# A nanobody against NADH dehydrogenase [ubiquinone] 1 alpha subcomplex subunit 2

The binder covered a surface of NADH dehydrogenase [ubiquinone] 1 alpha subcomplex subunit 2 made of beta strands, a helix and nearby loops. Its CDR1 and CDR3 lay mainly against the strands, while CDR2 reached the helix. All structures and outcomes described here were predicted by computation, and none was measured.

Target sequence: MAAAAVVRGIGSNLSKNLREIRLHLCQISAASQGTRDFIEQHYVTLKKANPQFPILIRECSGVQPVLWARYGFGKEHSVSLDNMSAEQVAKALETVVNAKP

Starting nanobody: EVQLVESGGGVVQPGRSLRLSCAASGFDFVFYYMHWVRQAPGKGLEWIGNIFSPDIINYNPSLKSLVTISRDDSTNTLYLQMNSLRAEDTAIYYCARNGLYSSSTKVSEFASWGKGTLVTVSS

Folding the sequences together gives this model.
Amino acid sequence: MAAAAVVRGIGSNLSKNLREIRLHLCQISAASQGTRDFIEQHYVTLKKANPQFPILIRECSGVQPVLWARYGFGKEHSVSLDNMSAEQVAKALETVVNAKP
Amino acid sequence: EVQLVESGGGVVQPGRSLRLSCAASGFDFVFYYMHWVRQAPGKGLEWIGNIFSPDIINYNPSLKSLVTISRDDSTNTLYLQMNSLRAEDTAIYYCARNGLYSSSTKVSEFASWGKGTLVTVSS
Repeated sequence: MAAAAVVRGIGSNLSKNLREIRLHLCQISAASQGTRDFIEQHYVTLKKANPQFPILIRECSGVQPVLWARYGFGKEHSVSLDNMSAEQVAKALETVVNAKP
Repeated sequence: EVQLVESGGGVVQPGRSLRLSCAASGFDFVFYYMHWVRQAPGKGLEWIGNIFSPDIINYNPSLKSLVTISRDDSTNTLYLQMNSLRAEDTAIYYCARNGLYSSSTKVSEFASWGKGTLVTVSS
């Protein structure tokens, strides 16, 4: 599936420019379904490939899904994942992995 | 200072194509949904579509067949390609950016706007 290929392409490169990612999501909402699916299907692969890299998962009632990316020197950015599929979530992650803010 | 500057507007004949550009500065362009909006004379704002990445693009269904949105993150530029232009496509075309944490398509929620570029479709 397309999300798996994106995750495989990221491989061990989460720490190339990033220091940390955080995924905020709702445990039940439709808007977070793609984010939940992405985590369920691909978190272990990402973590095994990047064992020293912080990947934080925060589930809360009523929140919209957001990817937070922390870079060096205290720089952070956020990307809305609202109503994305798991494939789109993977591609959003790839975008922030390759960005150089 | 967030700045959005549209260009490429002008007078064009019906049936022709036109590409509009929006130069962005003052923020990390790659992390934001960017939008195109138009306003025809005497009408309200009409959302055209947005883009986050080449794989994450959304269009107003009534305009989908007429327009293509793209972006170049290396030059911080947003594009609107319009084809088979008609007199009813005469409008001021604006680019806009969401606020933090938002992918809303409601024009009332956009945080930053350009000044617009006028497109006139006329014989």

Residues are numbered sequentially along each chain, without an antibody numbering scheme. The starting design was the first running best.

## CDR1 and CDR2 across the helix and strands

D55K reversed the charge of CDR2's Asp55, which lay against Lys91 of the target helix and formed a salt bridge with it. The variant underperformed the running best in silico by a wide margin. No reliable complex was predicted, plausibly because the two lysines repelled each other.

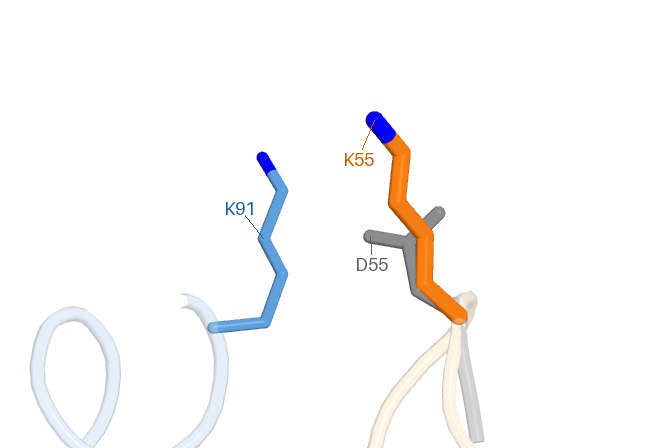
D55K beside target Lys91, with the old side chain gray, the new one orange and the target residue blue. Throughout, dashed lines are the polar contacts of just the one model drawn; the text goes by what most predictions agree on, which may be fewer bonds.

F31N put a small amide in place of CDR1's Phe31, whose ring touched target Tyr71, His77, Ala99 and Pro101. It underperformed severely in silico. The binder had no convincing placement, suggesting that asparagine could not replace the ring's packing in this largely nonpolar patch.

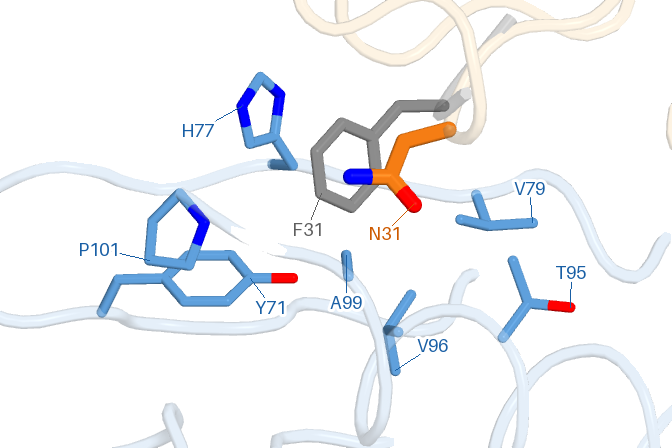
F31N among target residues including Tyr71, His77, Ala99 and Pro101.

Also in CDR1, Y33Q replaced a tyrosine that hydrogen-bonded to the backbone of target Ser80. The result was about level with the running best. Gln33 made no lasting target contact, so that bond seemed dispensable, but the substitution was not kept.

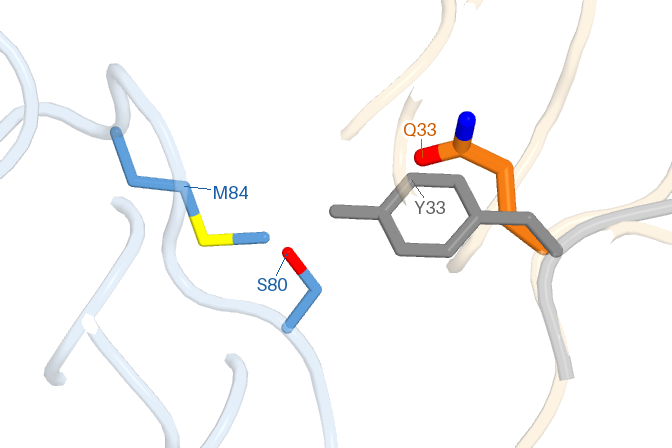
Y33Q near target Ser80 and Met84.

F31Y added a hydroxyl to the ring that met target Tyr71, His77, Ala99 and Pro101. This variant underperformed in silico. Tyr31 hydrogen-bonded to Tyr71 and reached target Val96 but lost Pro101. Perhaps the new bond did not repay the cost of accommodating a polar group.

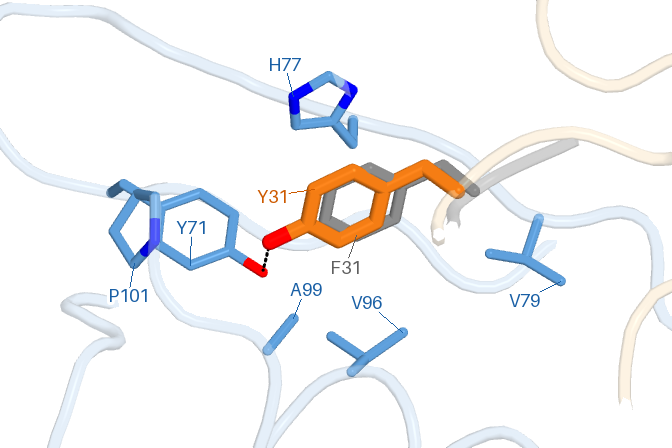
F31Y with target Tyr71, His77, Val79, Val96, Ala99 and Pro101.

F52P changed CDR2's Phe52, which spanned target Val79 on a strand and Ala92 and Thr95 on the helix. In silico, it underperformed heavily. No dependable pose emerged; proline probably could not fill the ring's space and may also have distorted the loop.

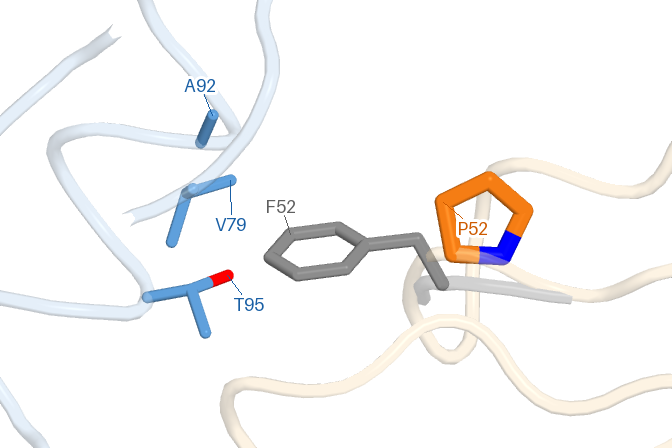
F52P laid onto the earlier design's pose, beside target Val79, Ala92 and Thr95.

F52E exchanged the same ring, seated on target Val79, Ala92 and Thr95, for an acid. It greatly underperformed the running best in silico. The binding arrangement was uncertain, consistent with the cost of burying a charge against a mostly nonpolar surface.

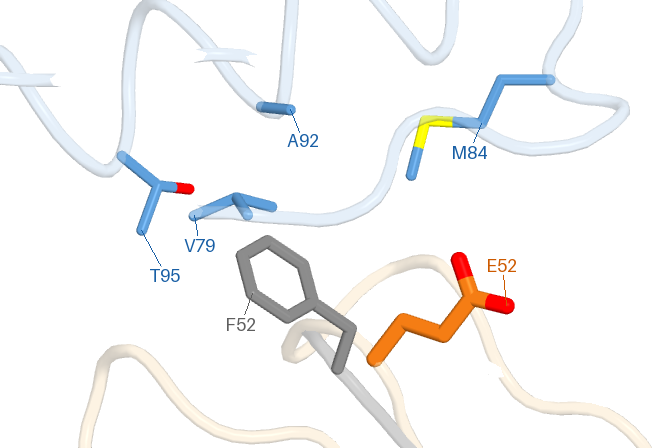
F52E laid onto the earlier design's pose, beside target Val79, Ala92 and Thr95.

D55Y replaced the aspartate paired with target Lys91 with a neutral aromatic residue. Performance was essentially unchanged, and Asp55 stayed. Tyr55 rested against Lys91 and made a backbone hydrogen bond with target Gln88. The salt bridge thus appeared replaceable, which pointed to repulsion as the problem with D55K.

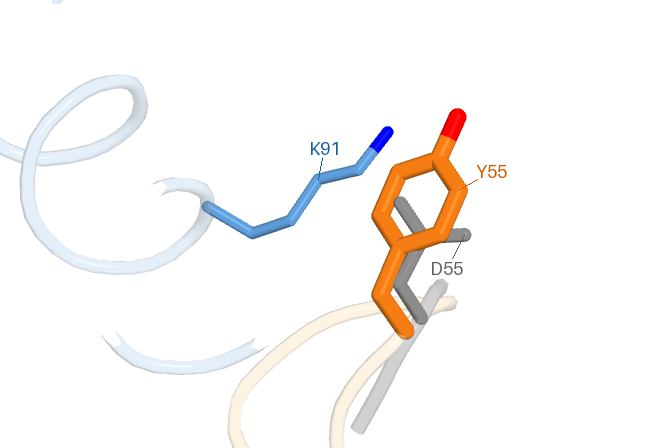
D55Y next to target Lys91.

## CDR3 against the strands

Y101F removed the hydroxyl from CDR3's Tyr101, which leaned on target Trp68 and Ser78. The variant roughly matched the running best and was not carried forward. Phe101 kept the same partners, suggesting that the hydroxyl contributed little.

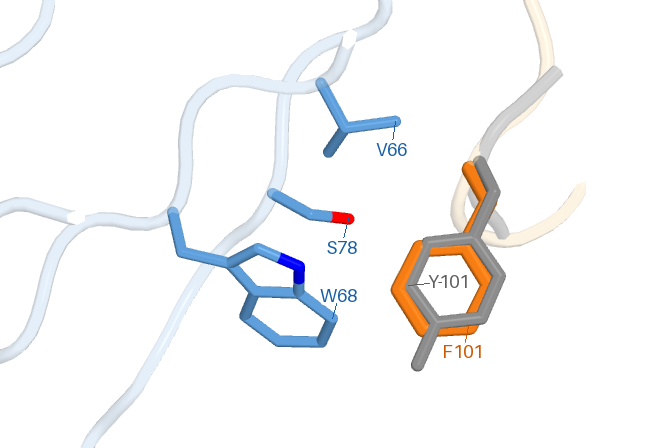
Y101F with target Val66, Trp68 and Ser78.

## In and around the aromatic contacts of CDR1 and CDR2

P54A altered CDR2's Pro54, which had no persistent contact with the target. It outperformed the starting design in silico and became the running best. Ala54 had no persistent contact either, so direct interactions did not explain the gain. Releasing proline's backbone constraint may have helped the loop settle.

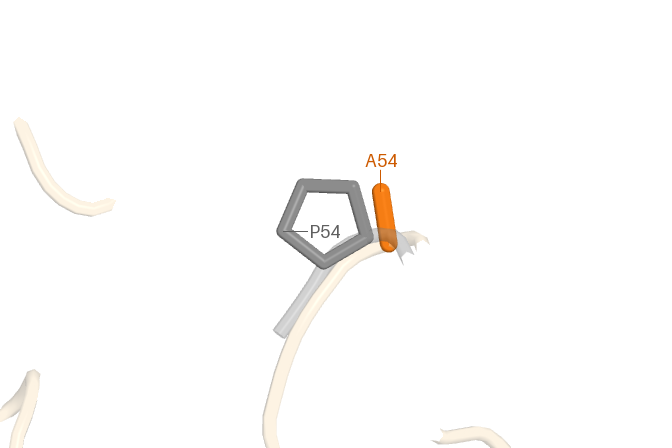
P54A, with no target residue close enough to be drawn.

With Ala54 in place, F52M substituted a flexible, nonpolar chain for the ring touching target Val79, Ala92 and Thr95. The variant underperformed sharply in silico. It could not be placed with confidence, suggesting that this site needed the ring's shape as well as its hydrophobicity.

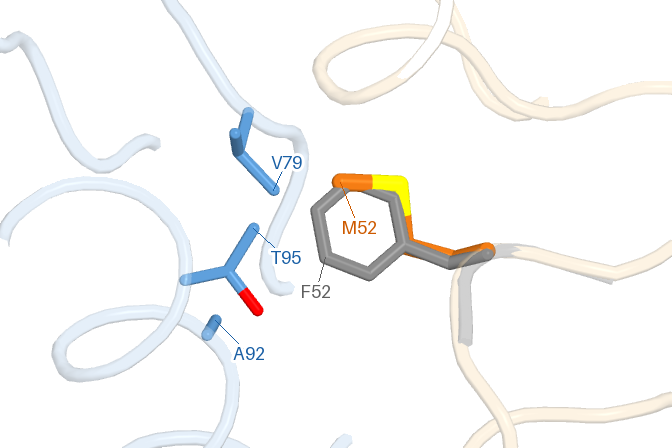
F52M facing target Val79, Ala92 and Thr95.

F31V shortened the binder's Phe31, which now touched target Val96 as well as Tyr71, His77, Ala99 and Pro101. It underperformed the running best in silico. Val31 retained only His77, and binder Asp28 lost both its contacts with His77 and a salt bridge to target Lys75. New packing, of binder Tyr32 on His77 and binder Ser103 on target Ser80, apparently could not compensate.

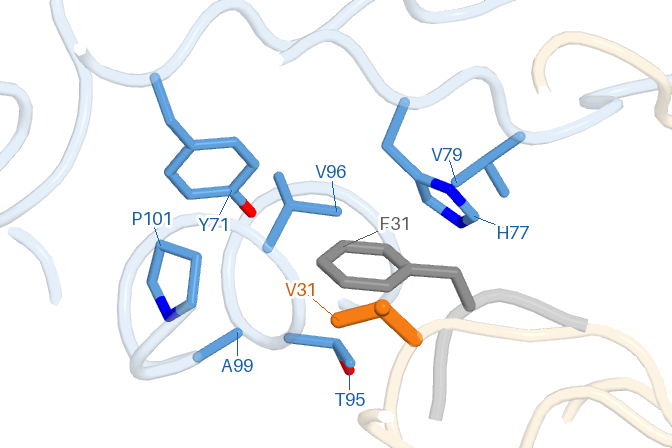
F31V among target residues including Tyr71, His77, Val96 and Pro101.

## The CDR loops around the His77–Ser80 strand

L100G removed the side chain of CDR3's Leu100, which had no stable target contact. In silico, this variant outperformed the running best, and the substitution was kept alongside P54A. Gly100 made no stable contact itself, but binder Tyr101 gained packing on target Val79 and a backbone-to-backbone hydrogen bond with Ser80, while binder Ile56 reached target Ala92. Glycine's flexibility probably let CDR3 approach the strand more closely.

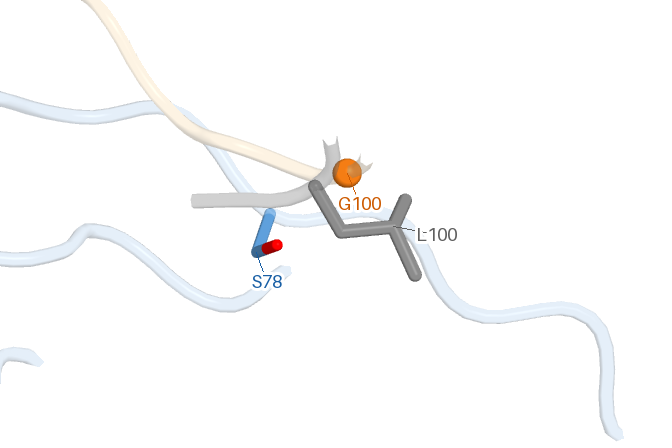
L100G near target Ser78.

F52M was then tried on this new background, where Phe52 still met target Val79, Ala92 and Thr95. It underperformed in silico by a large margin. Met52 touched only Val79, and binder Ile56 lost Ala92. Methionine seemed unable to bridge strand and helix as the ring had.

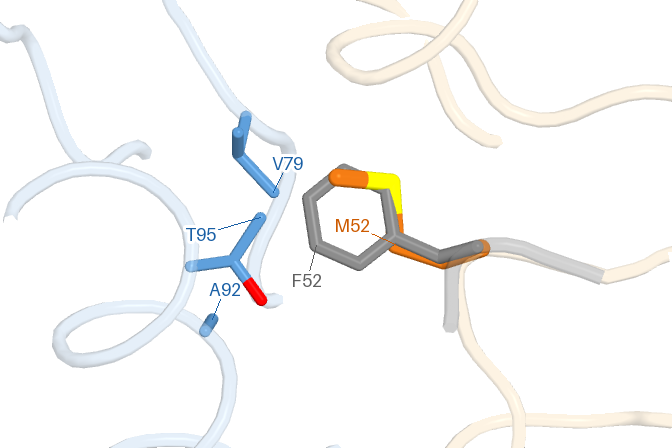
F52M with target Val79, Ala92 and Thr95.

F31M placed methionine in CDR1, where the ring contacted target Tyr71, His77, Val96, Ala99 and Pro101. The variant strongly underperformed in silico. No trustworthy pose was obtained. Taken together, the substitutions here suggested a preference for a flat, nonpolar ring, although the contacts did not explain why methionine cost more than valine.

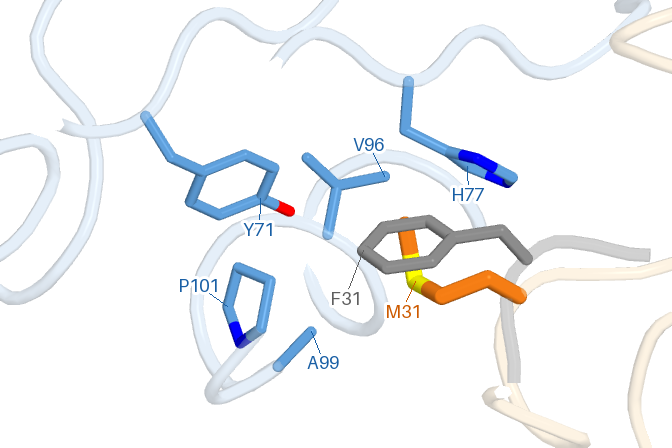
F31M with target Tyr71, His77, Val96, Ala99 and Pro101.

S103D introduced an acid at CDR3's Ser103, a hydrogen-bond partner of target Ser80. It underperformed the running best in silico. Asp103 still bonded to Ser80 and also pressed against it, but sat close to target Asp82. Repulsion between the acids likely outweighed the added packing.

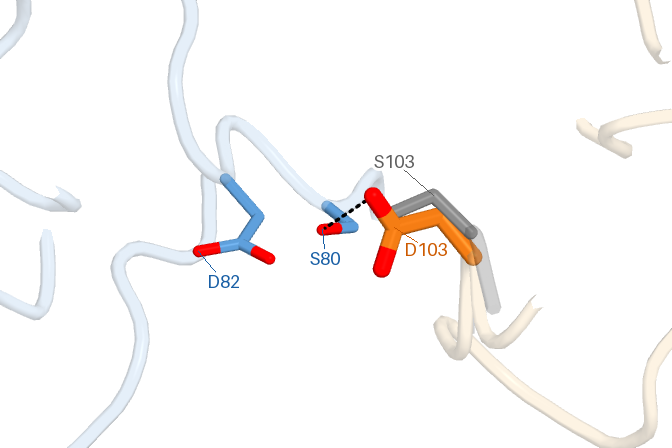
S103D beside target Ser80 and Asp82.

Y101G removed the side chain of binder Tyr101, a residue that touched target Val66, Trp68, Ser78 and Val79 and shared a backbone hydrogen bond with Ser80. The variant outperformed the running best in silico and replaced it. Gly101 traded those contacts for hydrogen bonding to Ser78, including a backbone-to-backbone link. Adjacent glycines may have let the loop pair with the strand in a way that was worth more than the ring's packing.

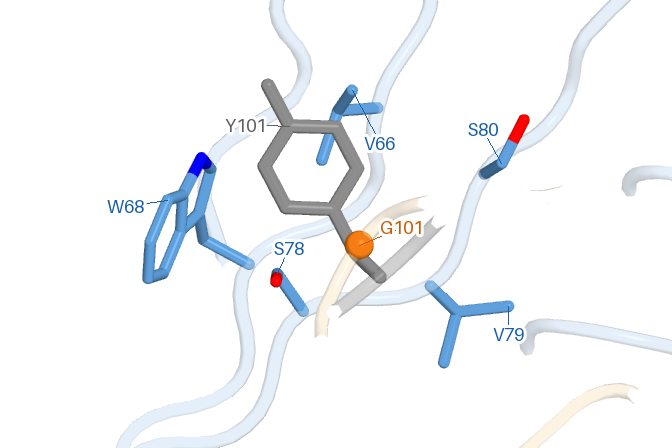
Y101G with target Val66, Trp68, Ser78, Val79 and Ser80.

## The interface as a whole

The best design overall carried P54A+L100G+Y101G. It far outperformed the starting nanobody in silico, and its interface was predicted with confidence.

Final sequence: EVQLVESGGGVVQPGRSLRLSCAASGFDFVFYYMHWVRQAPGKGLEWIGNIFSADIINYNPSLKSLVTISRDDSTNTLYLQMNSLRAEDTAIYYCARNGGGSSSTKVSEFASWGKGTLVTVSS

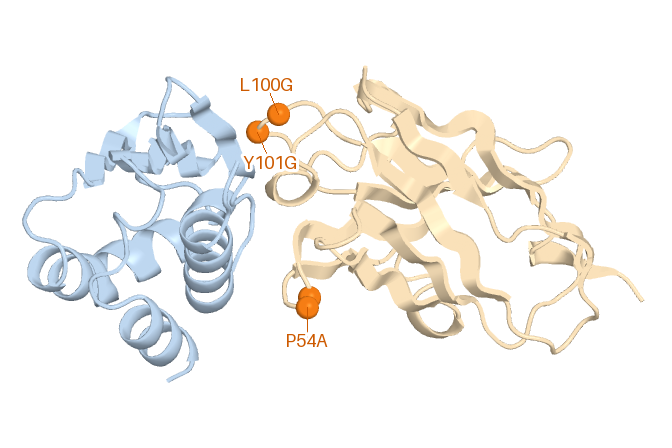
The final complex, with the target pale blue, the binder pale orange and the side chains that differ from the start as orange spheres.

The predictions favored a binder anchored by phenylalanines: Phe31 against target Tyr71, His77, Val96, Ala99 and Pro101, and Phe52 across target Val79, Ala92 and Thr95. Every replacement tried at either position underperformed, including the nonpolar ones. Binder Asp28 met target His77, and binder Ile56 met target Met84, Gln88 and Ala92, though neither was varied. Binder position 33 tolerated glutamine, and position 55 accepted aspartate or tyrosine.

Around the anchors, the predictions favored small residues: alanine at binder position 54 and glycines at 100 and 101, with the CDR3 backbone bonding to the target strand. They disfavored like charges across the interface, whether lysine at 55 facing target Lys91 or aspartate at 103 near target Asp82.